Scientist: The target is a four helix bundle protein from a Saprospiraceae bacterium: MTLESVNENPVLRHTFEFALLVDAYTAHLYELRRYDLARQLFRSGTSIGANVFEAQHPESRQDFVHKMKIAAKEAAETNFWLLICQHRPGYPPCDHLIAKLDEINRLLSAIISSSKKAKPD

The starting nanobody, numbered sequentially, is: QVQLVESGGGLVQAGDSLRLSCAASGRTSDIWLLGWFRQAPGKERERVASILANGDYTDYADSVKGRFTISRDNAKRTLYLQMNTLKPEDTAVYYCAASSYSFKTYWGQGTQVTVSS

Folding the sequences together gives this model.
């Protein structure tokens, strides 16, 4: 998998880019000694893309959809952590992460919905 | 397995419009994502536009936003790229692409678009 390959597919591209943003943001949280939240946000935020990358080698169409659903669950958890960051004084700004995550949620929802409608006869 | 054939390329002047078509055949039931890519001489292939097979999501490269529109016709198994306000920088071979649920991508042979100033 090359960076060019990731850029060619929107779900791979957006979730990879988000993982990099999460990495940078949580590094800042470590500098501020917010270790517990940083660990949780890092895990959930990078897991979105990890599950999407695993979907490149699915055992079936249903397995592909399952991995997309897992990514969506991680996105929901990540949203919860980012809302905490947004509402706590002294935390770095995270509106750009929330906006990017909203875009990812729309894409994952569309992929999951599309896979249900495109069932074979 | 999946075959893609582009058409509609040609030589046009800056400011003109052109519509590319891509006919898909073969085992297309597992295709979830369709797209257009382009490659100019001496450059790497770049993404132009993508659309989900059901049409619910589109994505465009910044360089073409507002000028190009991707669309599809399921009944005809055809993908389109409407290119408006063409610029010399849009000169490239344009490729149709289709991705299966495993992210395996099938490519067409390409169609040349040349935009003269």
């Amino acid at each position: 998998m090359t960076l060019e390959s990731v850029n060619e597919n929107p779900v791979l591209r957006h979730t990879f880019e988000f993982a990099l943003l999460v990495d940078a943001y949580t590094a800042h949280l470590y500098e501020l000694r917010r270790y517990d939240l940083a660990r949780q946000l890092f895990r959930s935020g990078t897991s979105i893309g990890a599950n999407v990358f695993e979907a490149q080698h699915p055992e079936s169409r249903q397995d592909f959809v399952h991995k997309m659903k897992i990514a969506a669950k991680e996105a929901a958890e990540t949203n919860f952590w980012l809302l905490i960051c947004q509402h706590r004084p002294g935390y770095p700004p995270c509106d750009h992460l929330i906006a990017k995550l909203d875009e990812i949620n729309r894409l994952l929802s569309a992929i999951i919905s599309s896979s249900k409608k495109a069932k074979p006869d | 397995q999946v075959q893609l054939v582009e058409s509609g390329g040609g030589l046009v002047q800056a400011g003109d419009s052109l519509r590319l078509s891509c006919a898909a055949s073969g085992r297309t039931s597992d295709i979830w994502l369709l797209g257009w890519f382009r490659q100019a001489p001496g450059k790497e292939r770049e993404r132009v536009a993508s659309i989900l097979a059901n049409g619910d999501y589109t994505d465009y490269a910044d360089s073409v936003k507002g000028r190009f529109t991707i669309s599809r016709d399921n009944a005809k198994r055809t993908l389109y790229l409407q290119m408006n306000t063409l610029k010399p920088e849009d000169t490239a071979v344009y490729y149709c692409a289709a991705s299966s649920y495993s992210f395996k991508t099938y490519w067409g042979q390409g169609t040349q678009v040349t935009v003269s100033s």

All structures and binding effects here are computational predictions, not laboratory measurements.

What happens with L to N at position 52 and Y to S at position 57, both in CDR2?

Colleague: That variant ranks far worse. The binder's L52 lay against the target's A110 and I111, and its Y57 against L107. Smaller polar side chains probably cover this hydrophobic helix surface poorly, but no reliable pose emerges to confirm it.

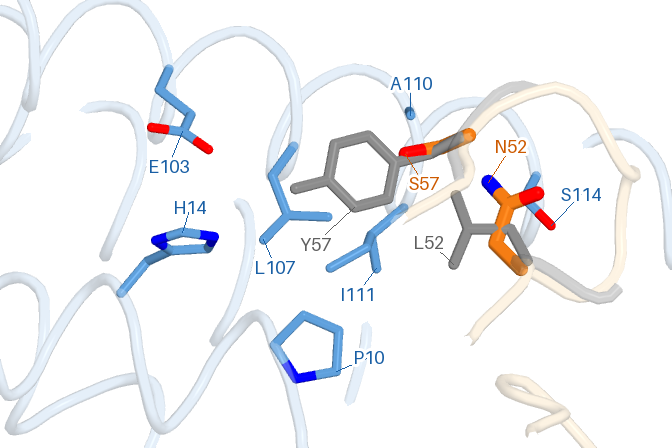
L to N at 52 and Y to S at 57, overlaid on the earlier pose near L107, A110 and I111, with old side chains gray, new ones orange and target residues blue. In every panel, a dashed line is a polar contact in that particular model; the text goes by what most predictions agree on, which may be fewer bonds.

Scientist: And in CDR3, Y to W at position 101 with F to W at position 103?

Colleague: This ranks better and becomes the running best. W101 keeps the tyrosine's target partners, P58, S60, R61 and F64. W103 gives up N9 but adds L12, V52, M68 and I111, and hydrogen-bonds to the target's V52 backbone. Its larger ring seems to fill this mostly hydrophobic site better, though the substitutions share the credit.

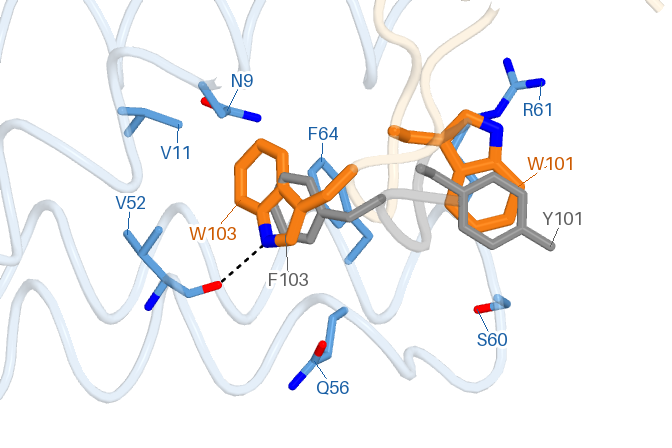
Y to W at 101 and F to W at 103, near V52, R61 and F64.

Scientist: Next, S to K at position 102, with W to F at position 103?

Colleague: That is expected to hurt. S102 rested on the target's P58, which lysine only grazes. F103 retreats to its original contacts and, lacking a ring NH, cannot make the V52 hydrogen bond.

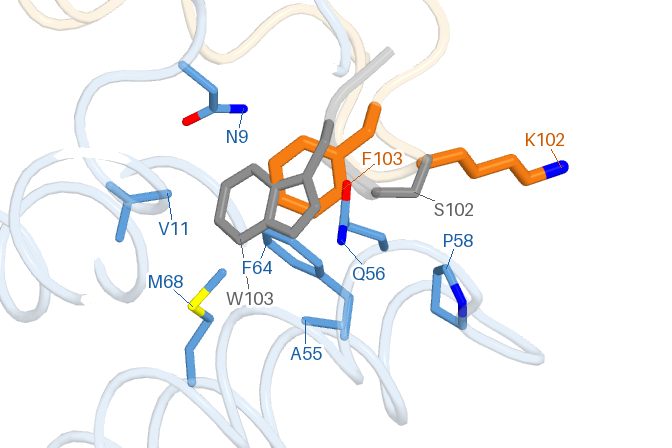
S to K at 102 and W to F at 103, near Q56, P58 and F64.

Scientist: What about W to M at position 101 and S to Y at position 102?

Colleague: The pair is predicted to be very damaging, and its placement is uncertain. Methionine may not replace the broad ring lying on the target's P58 and F64, or tyrosine may crowd P58.

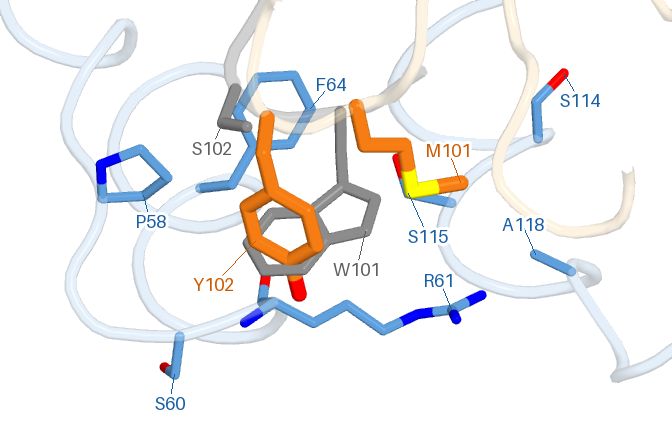
W to M at 101 and S to Y at 102, near P58, R61 and F64.

Scientist: In CDR2, L to P at position 52 and D to Y at position 59?

Colleague: It ranks far worse, with no dependable pose. Leucine touched the target's L107 and A110, and aspartate formed a salt bridge with R13. Tyrosine removes that charge, while proline could distort the loop.

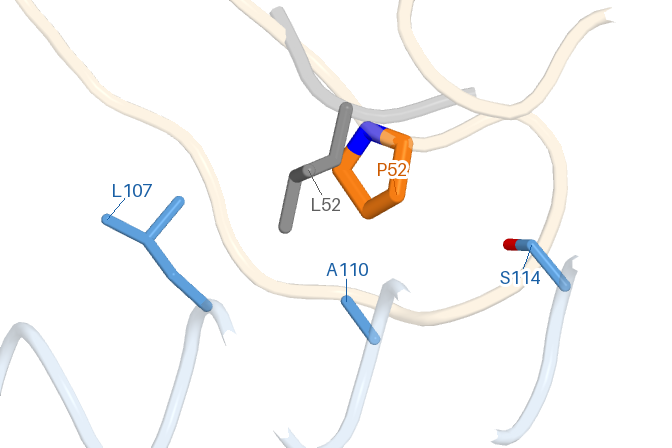
L to P at 52, near L107 and A110.

Scientist: Take S to N at position 29, in CDR1, with S to W at position 102.

Colleague: Those are expected to hurt. S29 brushed the target's S114, A118 and K119, and S102 met P58, but neither replacement holds a steady contact. The binder's W103 loses M68 and shifts its hydrogen bond from V52 to A55. A new salt bridge from framework R45 to the target's E4 apparently doesn't compensate.

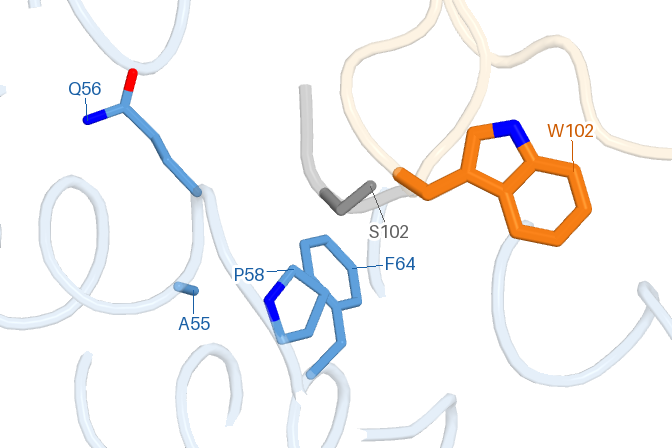
S to W at 102, near Q56 and P58.

Scientist: How do L to Y at position 52 and S to N at position 102 fare?

Colleague: They rank far worse. Tyrosine may be too bulky where leucine met the target's L107 and A110, and asparagine may suit P58 less than serine. Without a credible pose, both are guesses.

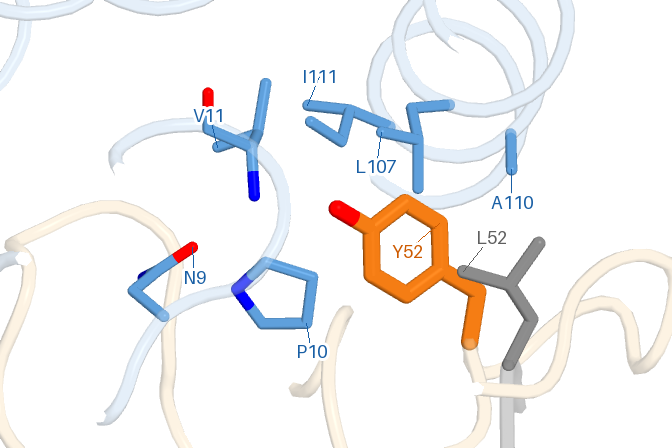
L to Y at 52, near L107, A110 and I111.

Scientist: Suppose we take W to Y at position 32, in CDR1, and W to F at position 103.

Colleague: The prediction is that they are damaging. W32 covered the target's N9, V11 and I111, whereas tyrosine just skims N9, and F103 only grazes F64. The binder shifts, gaining some CDR2 contacts while its W101 and S102 leave P58. Smaller rings seem to anchor it less well.

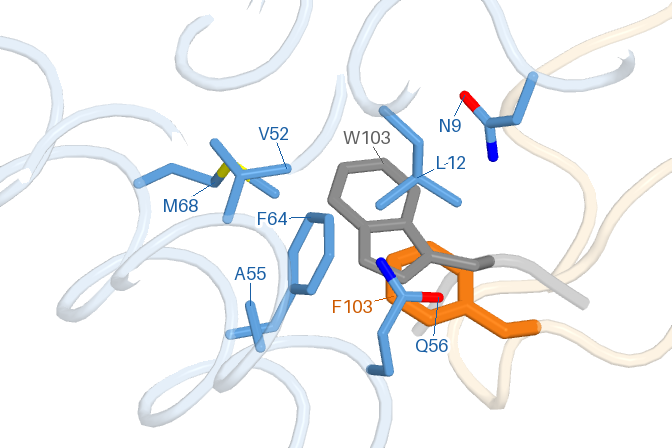
W to F at 103, near V52, F64 and M68.

Scientist: Within CDR1, S to D at position 29 and W to I at position 32?

Colleague: This variant ranks worse. D29 is only in slight contact with the target's K119. I32 reaches F64 but abandons N9, V11 and I111, suggesting that hydrophobicity without tryptophan's breadth is insufficient. The binder's D30 also loses its salt bridge to R61.

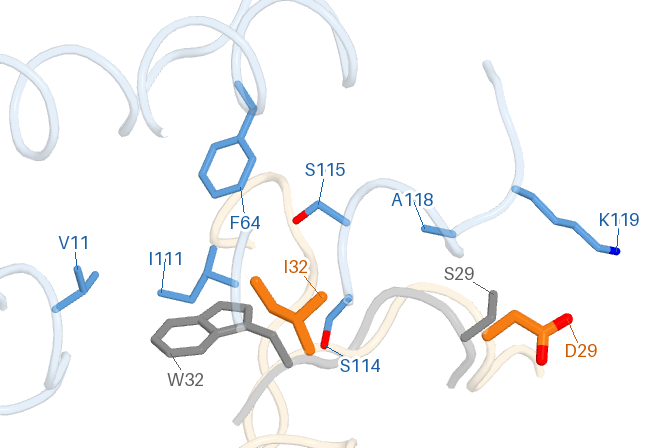
S to D at 29 and W to I at 32, near V11, F64, I111 and K119.

Scientist: And D to H at position 30, with W to F at position 103?

Colleague: Expect that to hurt. In CDR1, histidine trades the salt bridge with the target's R61 for a glancing touch on A118. F103 loses V52, A55, M68 and I111, along with the hydrogen bond. Either loss could matter.

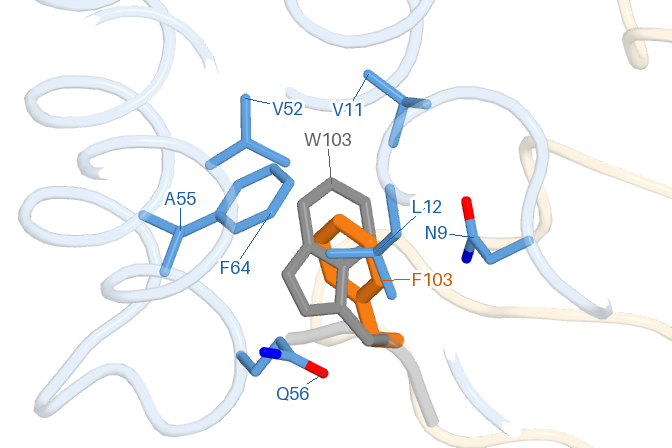
W to F at 103, near V52, A55 and F64.

Scientist: What of R to K at position 27, in CDR1, and Y to N at position 57?

Colleague: They rank far worse, and the pose is unresolved. R27 hardly reached the target's D121, while Y57 lay on L107 and hydrogen-bonded to H14 and E103. I suspect the shorter asparagine cannot do both jobs.

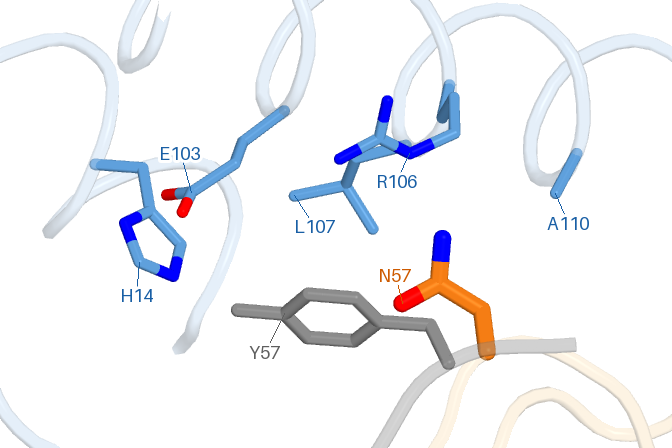
Y to N at 57, near H14, E103 and L107.

Scientist: Now A to P at position 53, in CDR2, with S to K at position 102?

Colleague: That is predicted to be advantageous, giving a new running best. Alanine had no stable contact, and proline lightly touches the target's S114. K102 skims Q56 and P58. As the pose shifts, the binder's S29 backbone hydrogen-bonds to R61, W32 gains F64 and S50 gains P10, while W103 loses V11 and its V52 bond. Proline may stiffen CDR2 helpfully, but its effect isn't isolated.

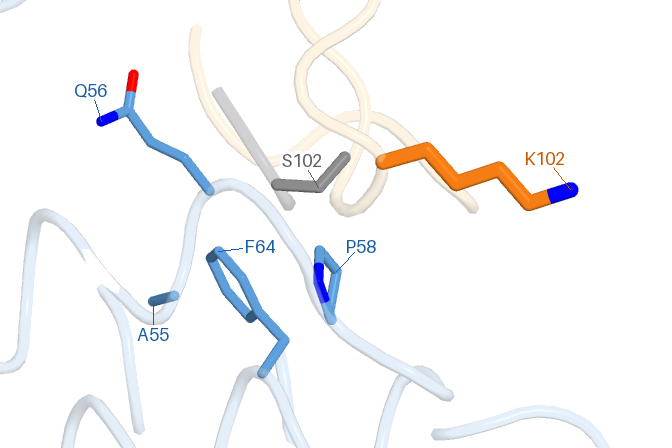
S to K at 102, near Q56 and P58.

Scientist: Then S to D at position 29 and, in CDR3, S to D at position 100?

Colleague: This ranks better, so both carry into the running best. D29 keeps serine's backbone hydrogen bond to the target's R61, and position 100 still has no lasting contact. The binder's W103 picks up M68, and its R47 loses packing on R13. These contacts don't clearly explain the gain, and D29 also appeared in a variant that ranked worse.

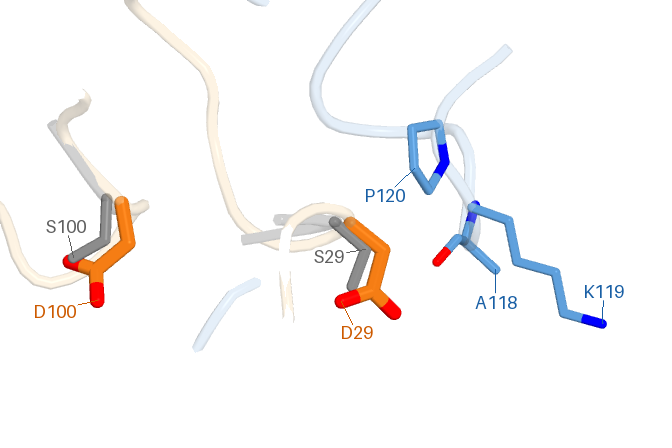
S to D at 29 and at 100, with A118, K119 and P120.

Scientist: How about N to S at position 54, in CDR2, and Y to N at position 57?

Colleague: These are expected to hurt badly. Serine loses faint contacts with the target's A110 and S114. N57 still touches L107 but forms neither hydrogen bond to H14 or E103, suggesting that tyrosine's reach matters.

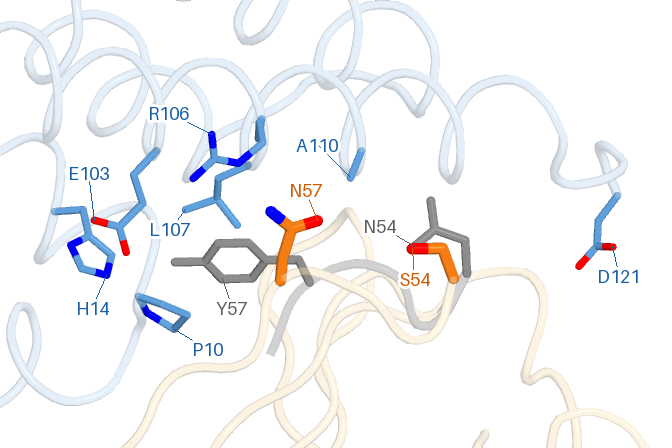
N to S at 54 and Y to N at 57, near H14, E103, L107 and A110.

Scientist: Consider L to E at position 33, in CDR1, with W to F at position 103.

Colleague: The variant ranks far worse and finds no convincing pose. Leucine sat on the target's P10, a nonpolar surface probably unsuited to glutamate's charge. Phenylalanine also removes the NH available for tryptophan's hydrogen bond, by now to the A55 backbone.

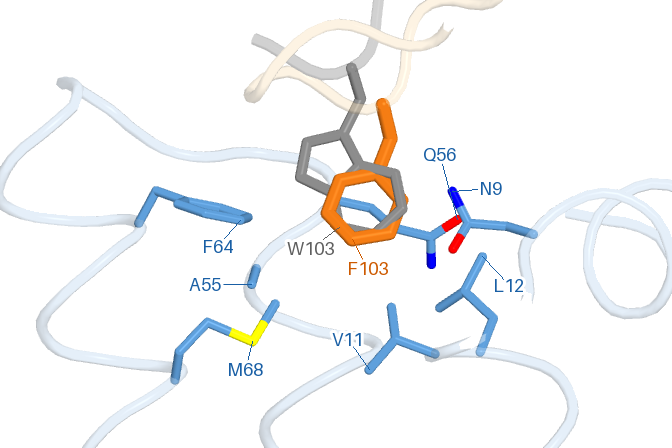
W to F at 103, near A55, F64 and M68.

Scientist: And L to P at position 52, with K to R at position 102?

Colleague: Together they are predicted to be highly damaging, leaving no trustworthy pose. Arginine preserves the charge of a lysine that scarcely met the target. Proline is the likelier cause, since leucine spanned the target's L107, A110 and I111.

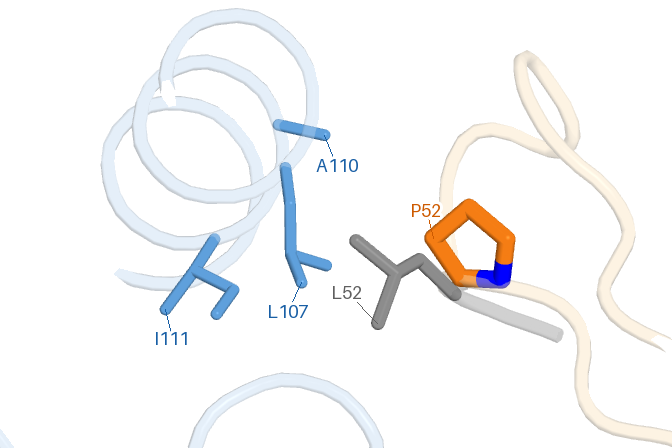
L to P at 52, overlaid on the earlier pose near L107, A110 and I111.

Scientist: What about S to K at position 50, in CDR2, and D to A at position 59?

Colleague: That ranks far worse, without a reliable placement. Both original residues touched the target's P10, and D59 also paired with R13 and hydrogen-bonded to H14. Alanine can make neither polar interaction, and lysine may crowd P10 or repel R13.

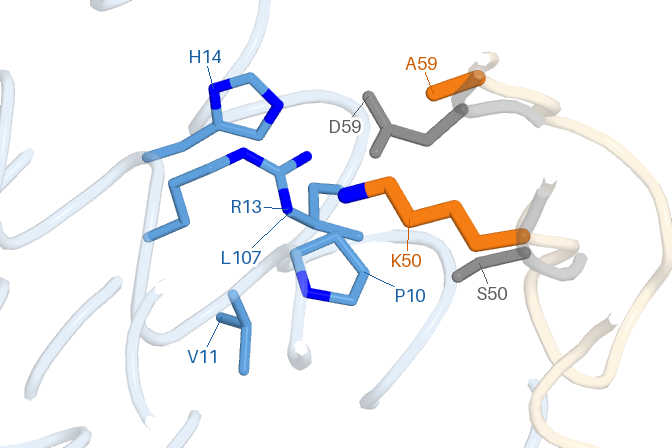
S to K at 50 and D to A at 59, overlaid on the earlier pose near P10, R13 and H14.

Scientist: Which design is best overall?

Colleague: The one carrying D29, P53, D100, W101, K102 and W103. It ranks far better than the start, with moderate confidence in its predicted interface: QVQLVESGGGLVQAGDSLRLSCAASGRTDDIWLLGWFRQAPGKERERVASILPNGDYTDYADSVKGRFTISRDNAKRTLYLQMNTLKPEDTAVYYCAASDWKWKTYWGQGTQVTVSS

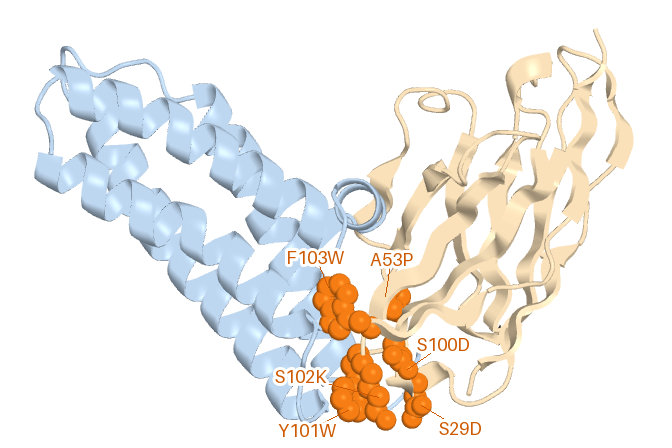
The final complex, with the target pale blue, the binder pale orange and changed side chains as orange spheres.

Scientist: So what does this target want from a binder?

Colleague: The predictions favor broad aromatic side chains around the target's F64: W103 reaching L12 and M68 and donating a backbone hydrogen bond, W101 against P58 and R61, and W32 over V11 and I111. They favor leucines at binder positions 52 and 33, covering the L107 to I111 patch and P10. Y57 supplies a ring for L107 and a hydroxyl for H14 and E103, while D30 and D59 complement the target's R61 and R13.

They argue against shrinking those aromatics, replacing L52, removing those acidic groups, or putting charge at 33 or 50. Substitutions always came in pairs, so each preference is an inference, firmest where it recurs, at 52, 57 and 103.